Biochemist: The target is a PRC-barrel domain protein from Lysobacter, possibly a single domain of it: MDPQAPRLYADPRGIWRDDGAGRVHGIRWADIDGIDGYAIDVVDRKLIFVELGTVSGDSLELRTDWPGYREVATAMSVHLPGLDLDALKRLEFALPDDPPAVLWWRD

The starting binder is a nanobody: EVQLVESGGGLVQPGGSLRLSCAASGFTIRLERMYWVRQAPGKGLEWVSEIRPDPDYTKYADSVEGRFTISRDNAKNTLYLQMNSLRPEDTAVYYCAKRNFGGSDLEDLFASRGQGTLVTVSS

Backbone model:
């Protein structure tokens, strides 16, 4: 386990990212307007990110291997109408040079 | 509340060096895509450099590659830009920025930025 990895969690208000040093950054379910996914190649592996955004442009970035991600992904499918959990799982096949994949938009 | 405060700008001779700092609050800088952008007098915003969340993946505009280095100090929640071999065309107000979601033009993408710090490269 990466000791500097943040912990992700969800509650009835939204999604939260706790950095372990007293900083919690979050996004409320009602404020989420869109979700993108993308991948980065690093030296010996691929990292997959999910970025959640609001209409104002504020965003929260998640990495799919951070603790609590699976629970947050499940919560996203519950709280965001029409979000497809299989689309989230298909991110494991994302290519680093592909543009960010649109996973969900509010409407 | 997200806040970004740039510092370290000043007047420097061509060939000189400066180190810019950006203090971040309201979020954890090591977990975000962070940028340096600049605005030369009378011109629009220009993307300069990007650093991505762990591990440090960095990218640079062609005009600065090999001369500028983006980095961060996670303990201080602070972003840096080390600028070496400065040229008059590097004269600009420099901003650190957190990328906004959506948006296709640079003003929208980097609206979450500080007040900037002026770098003047002149004899």
């Amino acid at each position: 386990m990466d000791p500097q990895a943040p912990r992700l969690y969800a509650d009835p208000r939204g999604i939260w990212r706790d950095d372990g040093a007293g900083r919690v950054h979050g996004i409320r379910w009602a404020d989420i307007d869109g979700i993108d996914g993308y991948a980065i190649d690093v030296v010996d592996r691929k990292l997959i990110f999910v970025e959640l955004g609001t209409v104002s442009g504020d965003s929260l970035e998640l990495r799919t291997d951070w603790p609590g991600y699976r629970e947050v992904a499940t919560a996203m499918s519950v709280h965001l109408p029409g979000l497809d959990l299989d689309a989230l799982k298909r991110l494991e096949f994302a290519l680093p040079d592909d543009p960010p994949a649109v996973l969900w938009w509010r409407d | 509340e997200v806040q970004l405060v740039e510092s370290g700008g000043g007047l420097v001779q061509p060939g000189g060096s400066l180190r810019l700092s950006c203090a971040a609050s309201g979020f954890t800088i090591r977990l975000e895509r962070m940028y340096w952008v600049r605005q030369a007098p009378g011109k629009g915003l220009e993307w300069v450099s990007e650093i991505r969340p762990d591990p440090d993946y960095t990218k640079y505009a062609d005009s600065v590659e090999g001369r500028f280095t983006i980095s961060r100090d996670n303990a201080k929640n602070t972003l840096y830009l080390q600028m070496n071999s400065l040229r008059p065309e590097d004269t600009a107000v420099y901003y650190c920025a957190k990328r906004n979601f959506g948006g296709s033009d640079l003003e929208d993408l980097f609206a979450s930025r500080g007040q900037g710090t002026l770098v003047t490269v002149s004899s």

Numbering runs sequentially along each chain, with no antibody scheme. What is the site like?

Structural biologist: It is mostly beta strands. The target offers hydrophobic surface at Tyr38, Ile40, Leu47 and Phe49, acids at Glu51 and Glu61, and bases at Arg17 and Arg63. Every verdict on binding comes from assessing a modelled interface, so structures and outcomes are computed, not measured.

Biochemist: The first step gives the binder lysine in place of Arg33, isoleucine in place of Pro55 and lysine in place of Asn100. What happens?

Structural biologist: It is predicted to be helpful, and this becomes the parent, the design that further mutations build on. Lys33 trades packing on target Tyr38 for salt bridges to target Glu51 and Glu61. Ile55 meets target Ile40 instead of Val42, and Lys100 adds a hydrogen bond to the target's Ser56 backbone. Better charge pairing may contribute.

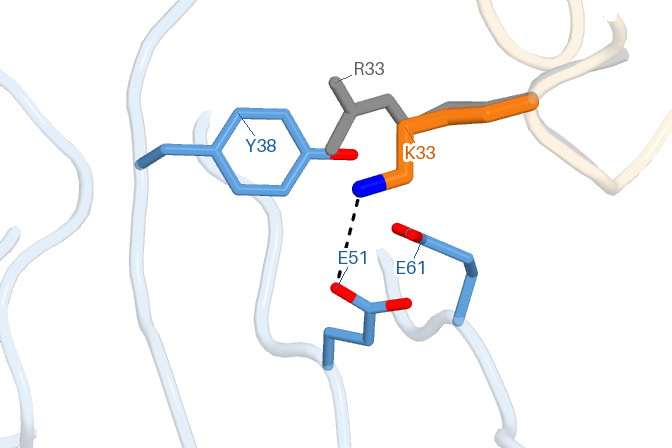
Lysine in place of Arg33 near target Tyr38, Glu51 and Glu61, with the old side chain gray, the new orange and target residues blue. Throughout, dashed lines are the polar contacts of just the one model drawn; some don't hold up in repeat predictions, and the text doesn't count them.

Biochemist: What about phenylalanine in place of Leu31, proline in place of Ile55 and asparagine in place of Lys100?

Structural biologist: That is predicted to be very harmful, and the binder cannot be placed reliably. Leu31 nestles among target Pro6, Arg17, Asp19 and Trp66, where a rigid ring may fit poorly. Lys100's hydrogen bond is also at risk.

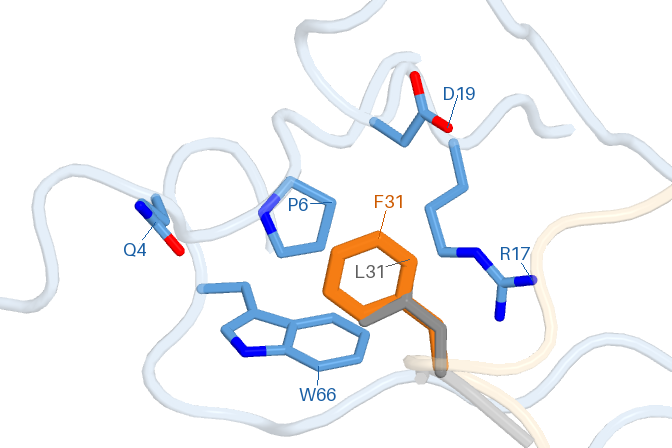
Phenylalanine in place of Leu31, beside target Pro6, Arg17, Asp19 and Trp66.

Biochemist: And asparagine in place of Arg30, glutamine in place of Asp54 and glutamate in place of Ile55?

Structural biologist: Together they are predicted to be harmful. There is no trustworthy complex, but neutral glutamine cannot keep Asp54's salt bridge to target Arg63, and glutamate would bring charge toward hydrophobic target Ile40 and Leu47.

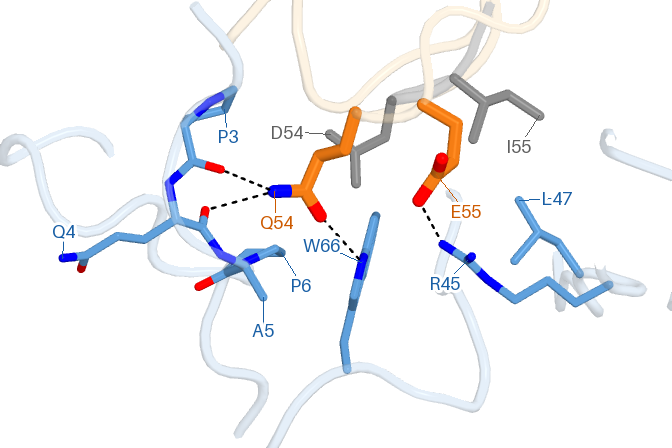
Glutamine in place of Asp54 and glutamate in place of Ile55, near target Pro6, Leu47 and Trp66.

Biochemist: How about arginine in place of Ile55, methionine in place of Tyr57 and histidine in place of Arg99?

Structural biologist: This step is predicted to be strongly harmful, with the new geometry uncertain. Ile55 and Tyr57 both rest against target Ile40, so replacing both may disrupt that packing. Arg99 only grazes target Ser59 in this parent.

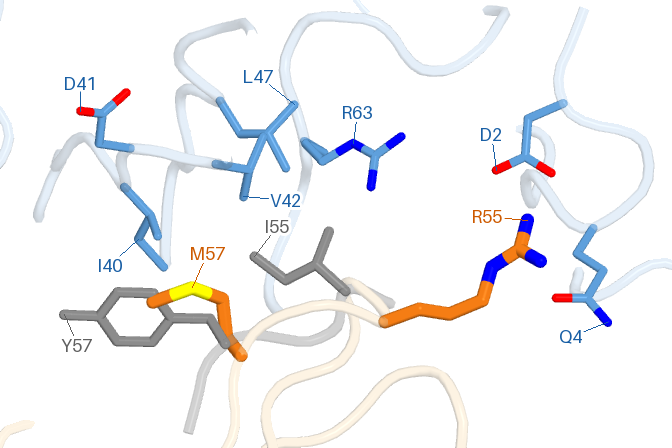
Arginine in place of Ile55 and methionine in place of Tyr57, near target Ile40, Val42 and Leu47.

Biochemist: Next is glutamine in place of Ile55, isoleucine in place of Tyr57 and leucine in place of Phe101.

Structural biologist: Those are predicted to be harmful, and the model settles on no clear arrangement. Phe101 lies across target Gly34, Ile35, Asp36, Glu51, Gly53 and Gly57. Glycines leave backbone exposed, which probably suits a flat ring better than branched leucine.

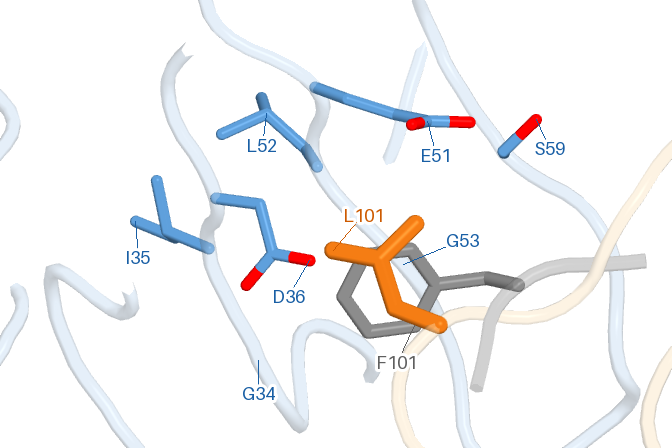
Leucine in place of Phe101, by target Gly34, Ile35, Asp36 and Gly53.

Biochemist: What of glutamine in place of Glu32, with histidine in place of both Arg99 and Phe101?

Structural biologist: The combination is predicted to be very harmful. Its contacts are uncertain, but it removes the charge that pairs Glu32 with target Arg17 and offers the glycine-rich patch a smaller, more polar ring.

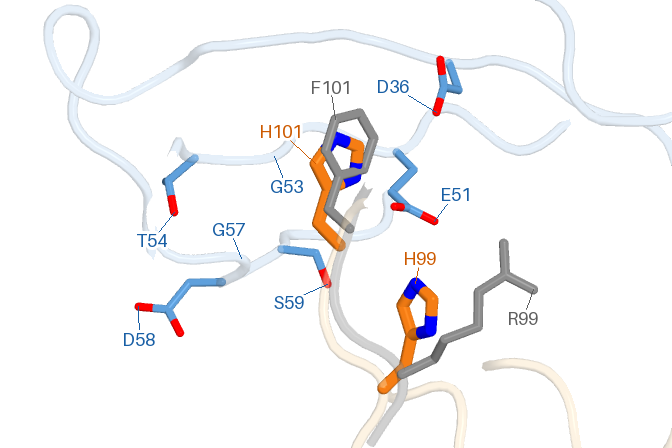
Histidine in place of Phe101 and Arg99, near target Glu51, Gly53, Gly57 and Ser59.

Biochemist: And tyrosine in place of Leu31 with methionine in place of Phe101?

Structural biologist: The pair is predicted to be harmful. The binder shifts, and Tyr31 leaves leucine's niche, merely brushing target Arg23 and His25. Met101 covers only part of phenylalanine's patch and loses the backbone hydrogen bond to target Gly57. A new salt bridge from Arg52 to target Glu61 apparently cannot compensate.

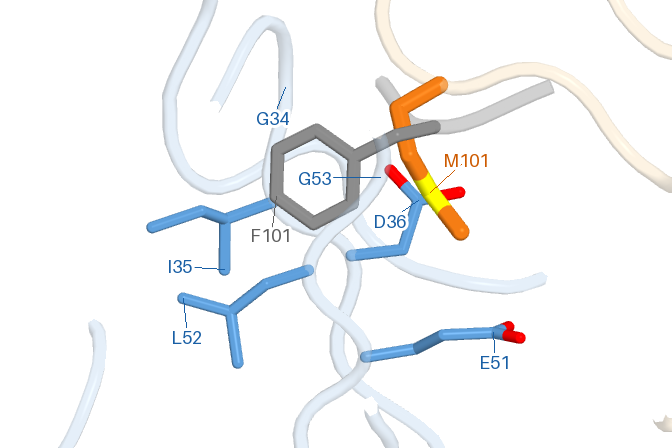
Methionine in place of Phe101 near target Asp36, Glu51 and Gly53, with the old binder laid onto the new pose.

Biochemist: What about leucine in place of Phe27 and arginine in place of Lys33?

Structural biologist: This is predicted to be helpful, and both mutations enter the parent. Arg33 keeps lysine's salt bridges while packing against and hydrogen bonding to target Tyr38, as its broad guanidinium group allows. Leu27 remains marginal, near target Arg23 and His25. The contacts point to arginine, though its effect is not isolated.

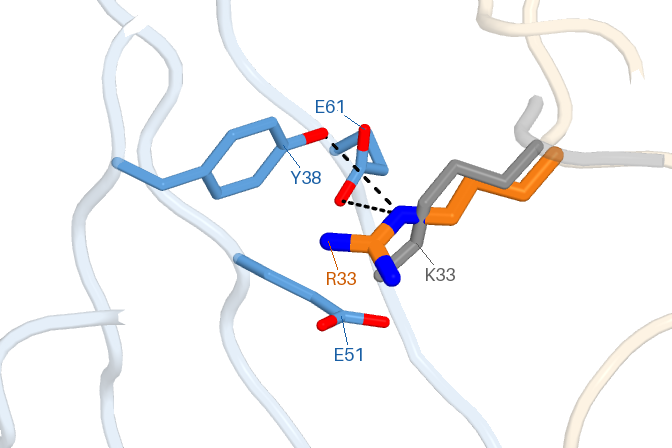
Arginine in place of Lys33, with target Tyr38, Glu51 and Glu61.

Biochemist: Then histidine in place of Thr28 and asparagine in place of Lys100?

Structural biologist: They are predicted to be harmful. His28 leans on target Arg23, giving up threonine's hydrogen bond to target Asp19. Asn100 loses the salt bridge that lysine now makes with target Asp58, and Leu31 sheds much of its packing.

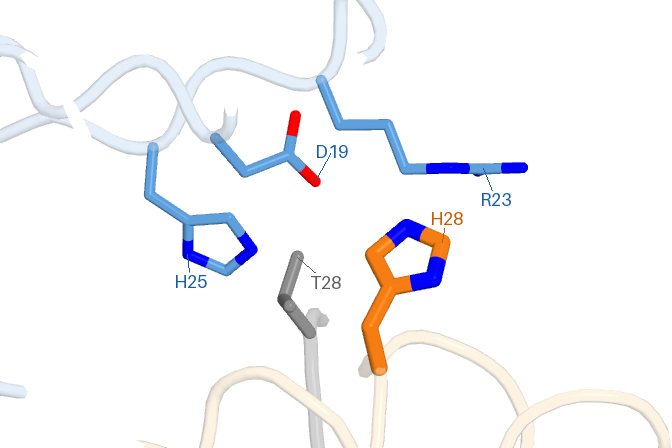
Histidine in place of Thr28, near target Asp19, Arg23 and His25.

Biochemist: How do tyrosine in place of Leu31, proline in place of Ile55 and asparagine in place of Lys100 fare?

Structural biologist: That set is predicted to be severely harmful. Tyr31 gains a hydrogen bond to the target's Gln4 backbone but loses contact with target Arg17. Pro55 gives up packing on target Ile40, Leu47 and Phe49, and the bridge to target Asp58 disappears again.

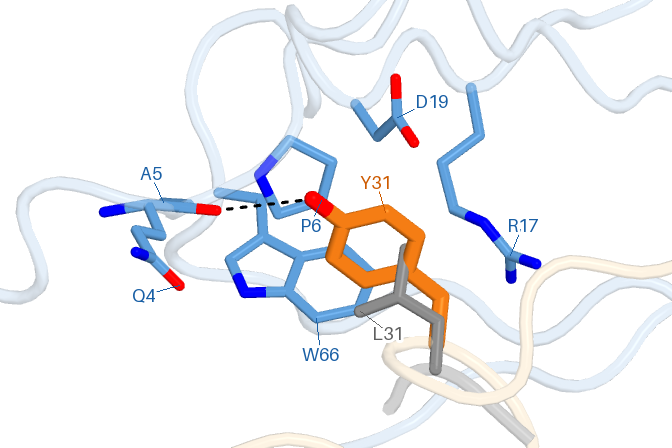
Tyrosine in place of Leu31, among target Gln4, Pro6, Arg17 and Trp66.

Biochemist: And asparagine in place of Leu27, isoleucine in place of Arg52 and proline in place of Ile55?

Structural biologist: These are predicted to be very helpful, giving a new parent. Asn27 settles against target His25. Ile52 drops arginine's hydrogen bond to target Tyr38 and lightly meets target Ile40, Val42, Leu47 and Phe49, while Pro55 has no lasting contact. Arg33 spreads onto target Ile40 and Phe49. A smaller, uncharged neighbor may let Arg33 fit better, but the contacts only partly explain so large a gain.

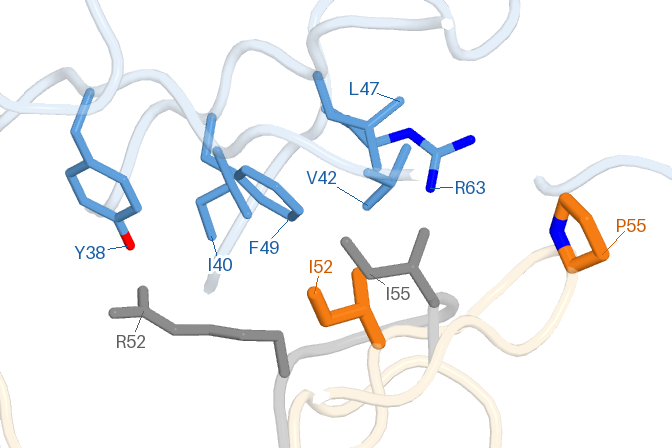
Isoleucine in place of Arg52 and proline in place of Ile55, near target Tyr38, Ile40, Leu47 and Phe49.

Biochemist: What about tyrosine in place of Asn27, aspartate in place of Arg30 and glycine in place of Arg99?

Structural biologist: The step is predicted to be very harmful and yields no dependable structure. Arg30 hydrogen bonds to the target backbone at Gln4 and Asp19, where a short acid could fall short or be repelled. Glycine also removes Arg99's salt bridge to target Glu51 in this parent.

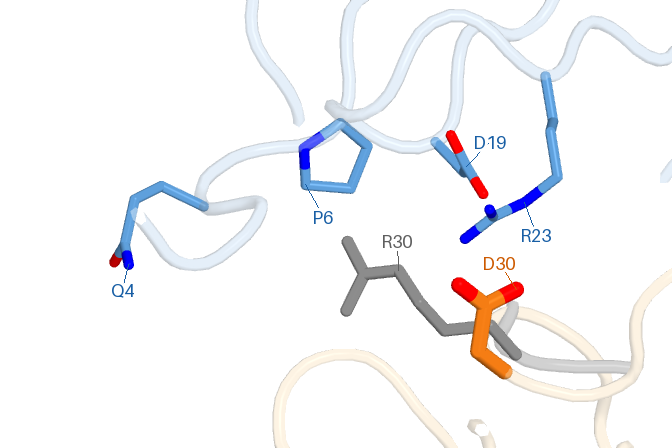
Aspartate in place of Arg30 near target Gln4 and Asp19, with the variant laid onto the parent's pose.

Biochemist: And glycine in place of Leu31 with asparagine in place of Lys100?

Structural biologist: That pairing is predicted to be strongly harmful. Glycine has no side chain to fill leucine's niche, and Asn100 loses the bonds to target Ser56 and Asp58. Both losses plausibly matter.

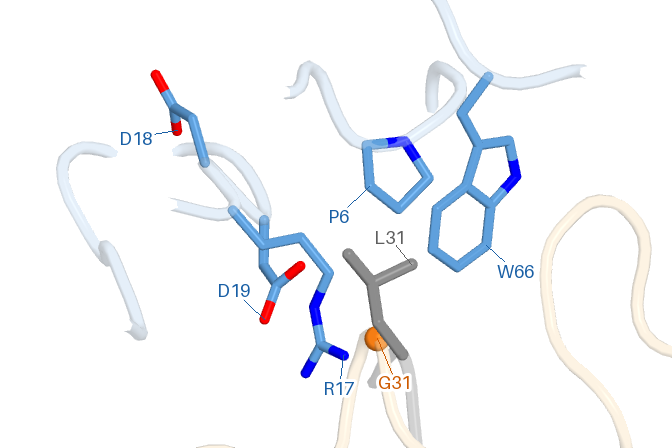
Glycine in place of Leu31, beside target Pro6, Arg17, Asp19 and Trp66.

Biochemist: What follows from serine in place of Glu32, asparagine in place of Lys98 and glutamine in place of Phe101?

Structural biologist: They are predicted to be very harmful. Ser32 loses the bridge to target Arg17, and Gln101 covers less surface despite a hydrogen bond to the target's Gly53 backbone. Lys98 has little contact to lose, but Lys100 also lets go of target Ser56 and Asp58, suggesting a disturbed loop.

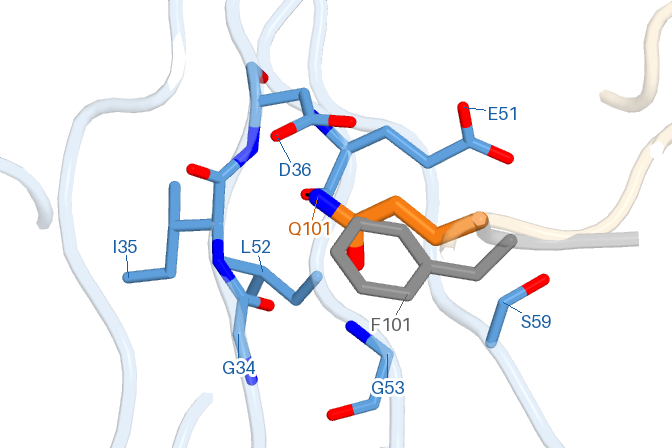
Glutamine in place of Phe101, by target Gly34, Glu51 and Gly53.

Biochemist: How about tryptophan in place of Ile52, glutamine in place of Tyr57 and serine in place of Lys100?

Structural biologist: This is predicted to be severely harmful, leaving the binder's placement unclear. Tryptophan may crowd the hydrophobic patch, glutamine may not match Tyr57's packing on target Val42 and Leu47, and serine has no charge for target Asp58.

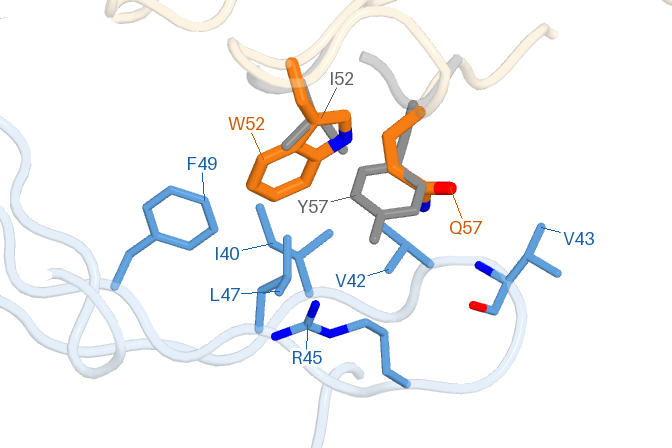
Glutamine in place of Tyr57 and tryptophan in place of Ile52 near target Val42, Leu47 and Phe49, with the variant laid onto the parent's pose.

Biochemist: And histidine in place of Arg33, glycine in place of Arg99 and isoleucine in place of Lys100?

Structural biologist: Collectively they are predicted to be very harmful. No convincing complex emerges, perhaps because they strip away the positive partners of target Glu61, Glu51 and Asp58, respectively.

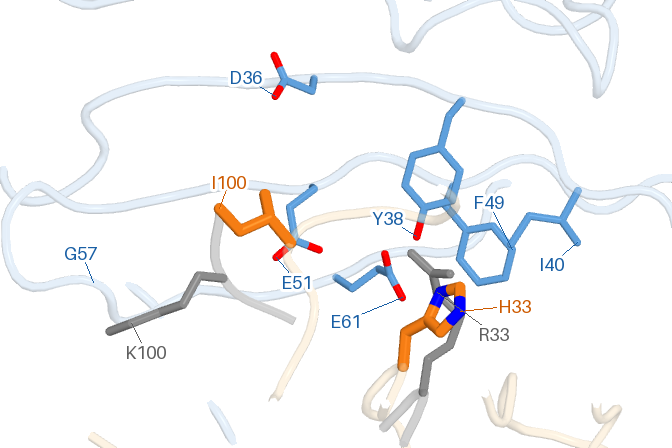
Histidine in place of Arg33 and isoleucine in place of Lys100, near target Tyr38, Glu51, Gly57 and Glu61.

Biochemist: What of phenylalanine in place of Asn27, tyrosine in place of Arg30 and glycine in place of Ser104?

Structural biologist: Those are predicted to be strongly harmful. Phe27 still meets target His25, but Tyr30 rests on target Gln4 without arginine's hydrogen bonds, and Arg33 withdraws from target Ile40 and Phe49. These losses seem to outweigh new hydrogen bonds from Thr28 and Leu31. Position 104 makes no consistent contact either way.

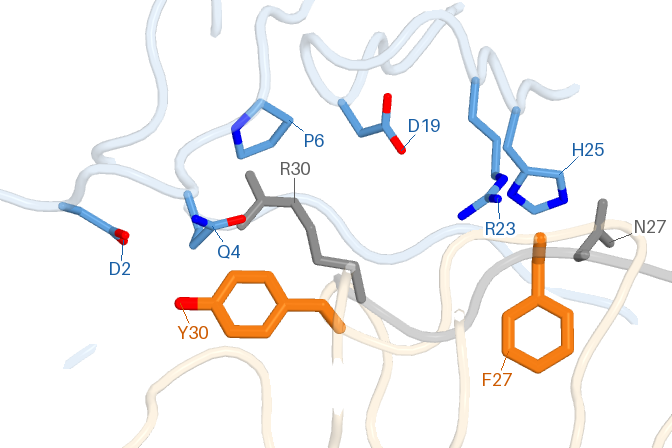
Tyrosine in place of Arg30 and phenylalanine in place of Asn27, near target Gln4, Asp19 and His25.

Biochemist: Which design comes out best?

Structural biologist: The parent from step eleven, predicted to be far better than the start. It carries Asn27, Ile52 and Lys100, with Arg33 and Pro55 restored: EVQLVESGGGLVQPGGSLRLSCAASGNTIRLERMYWVRQAPGKGLEWVSEIIPDPDYTKYADSVEGRFTISRDNAKNTLYLQMNSLRPEDTAVYYCAKRKFGGSDLEDLFASRGQGTLVTVSS

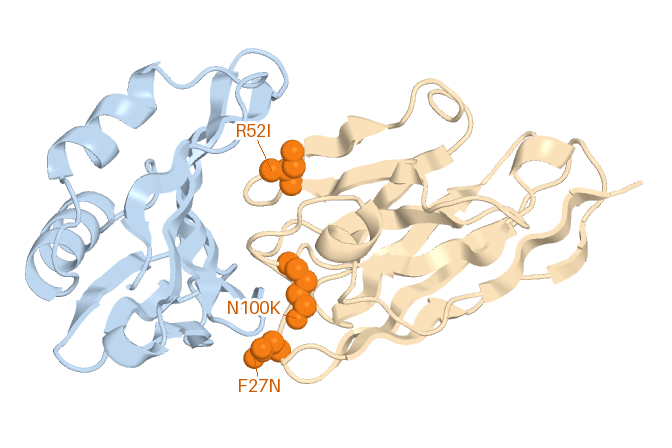
The final complex, target pale blue and binder pale orange, with side chains that differ from the start as orange spheres.

Biochemist: So what does this target want from a binder?

Structural biologist: The mutations come in groups, so individual roles are inferred. For packing, the predictions favor Leu31 in the niche by target Trp66, flat Phe101 on the glycine-rich patch, and compact Ile52 with aromatic Tyr57 by the hydrophobic strands. They favor long, positive Arg33, Arg99 and Lys100 against the target's acids, acidic Glu32 and Asp54 against its arginines, and Arg30 reaching its backbone. Position 55 appears to depend on its neighbors. They disfavor combinations that put a ring or glycine at 31, replace Phe101 or remove those paired charges.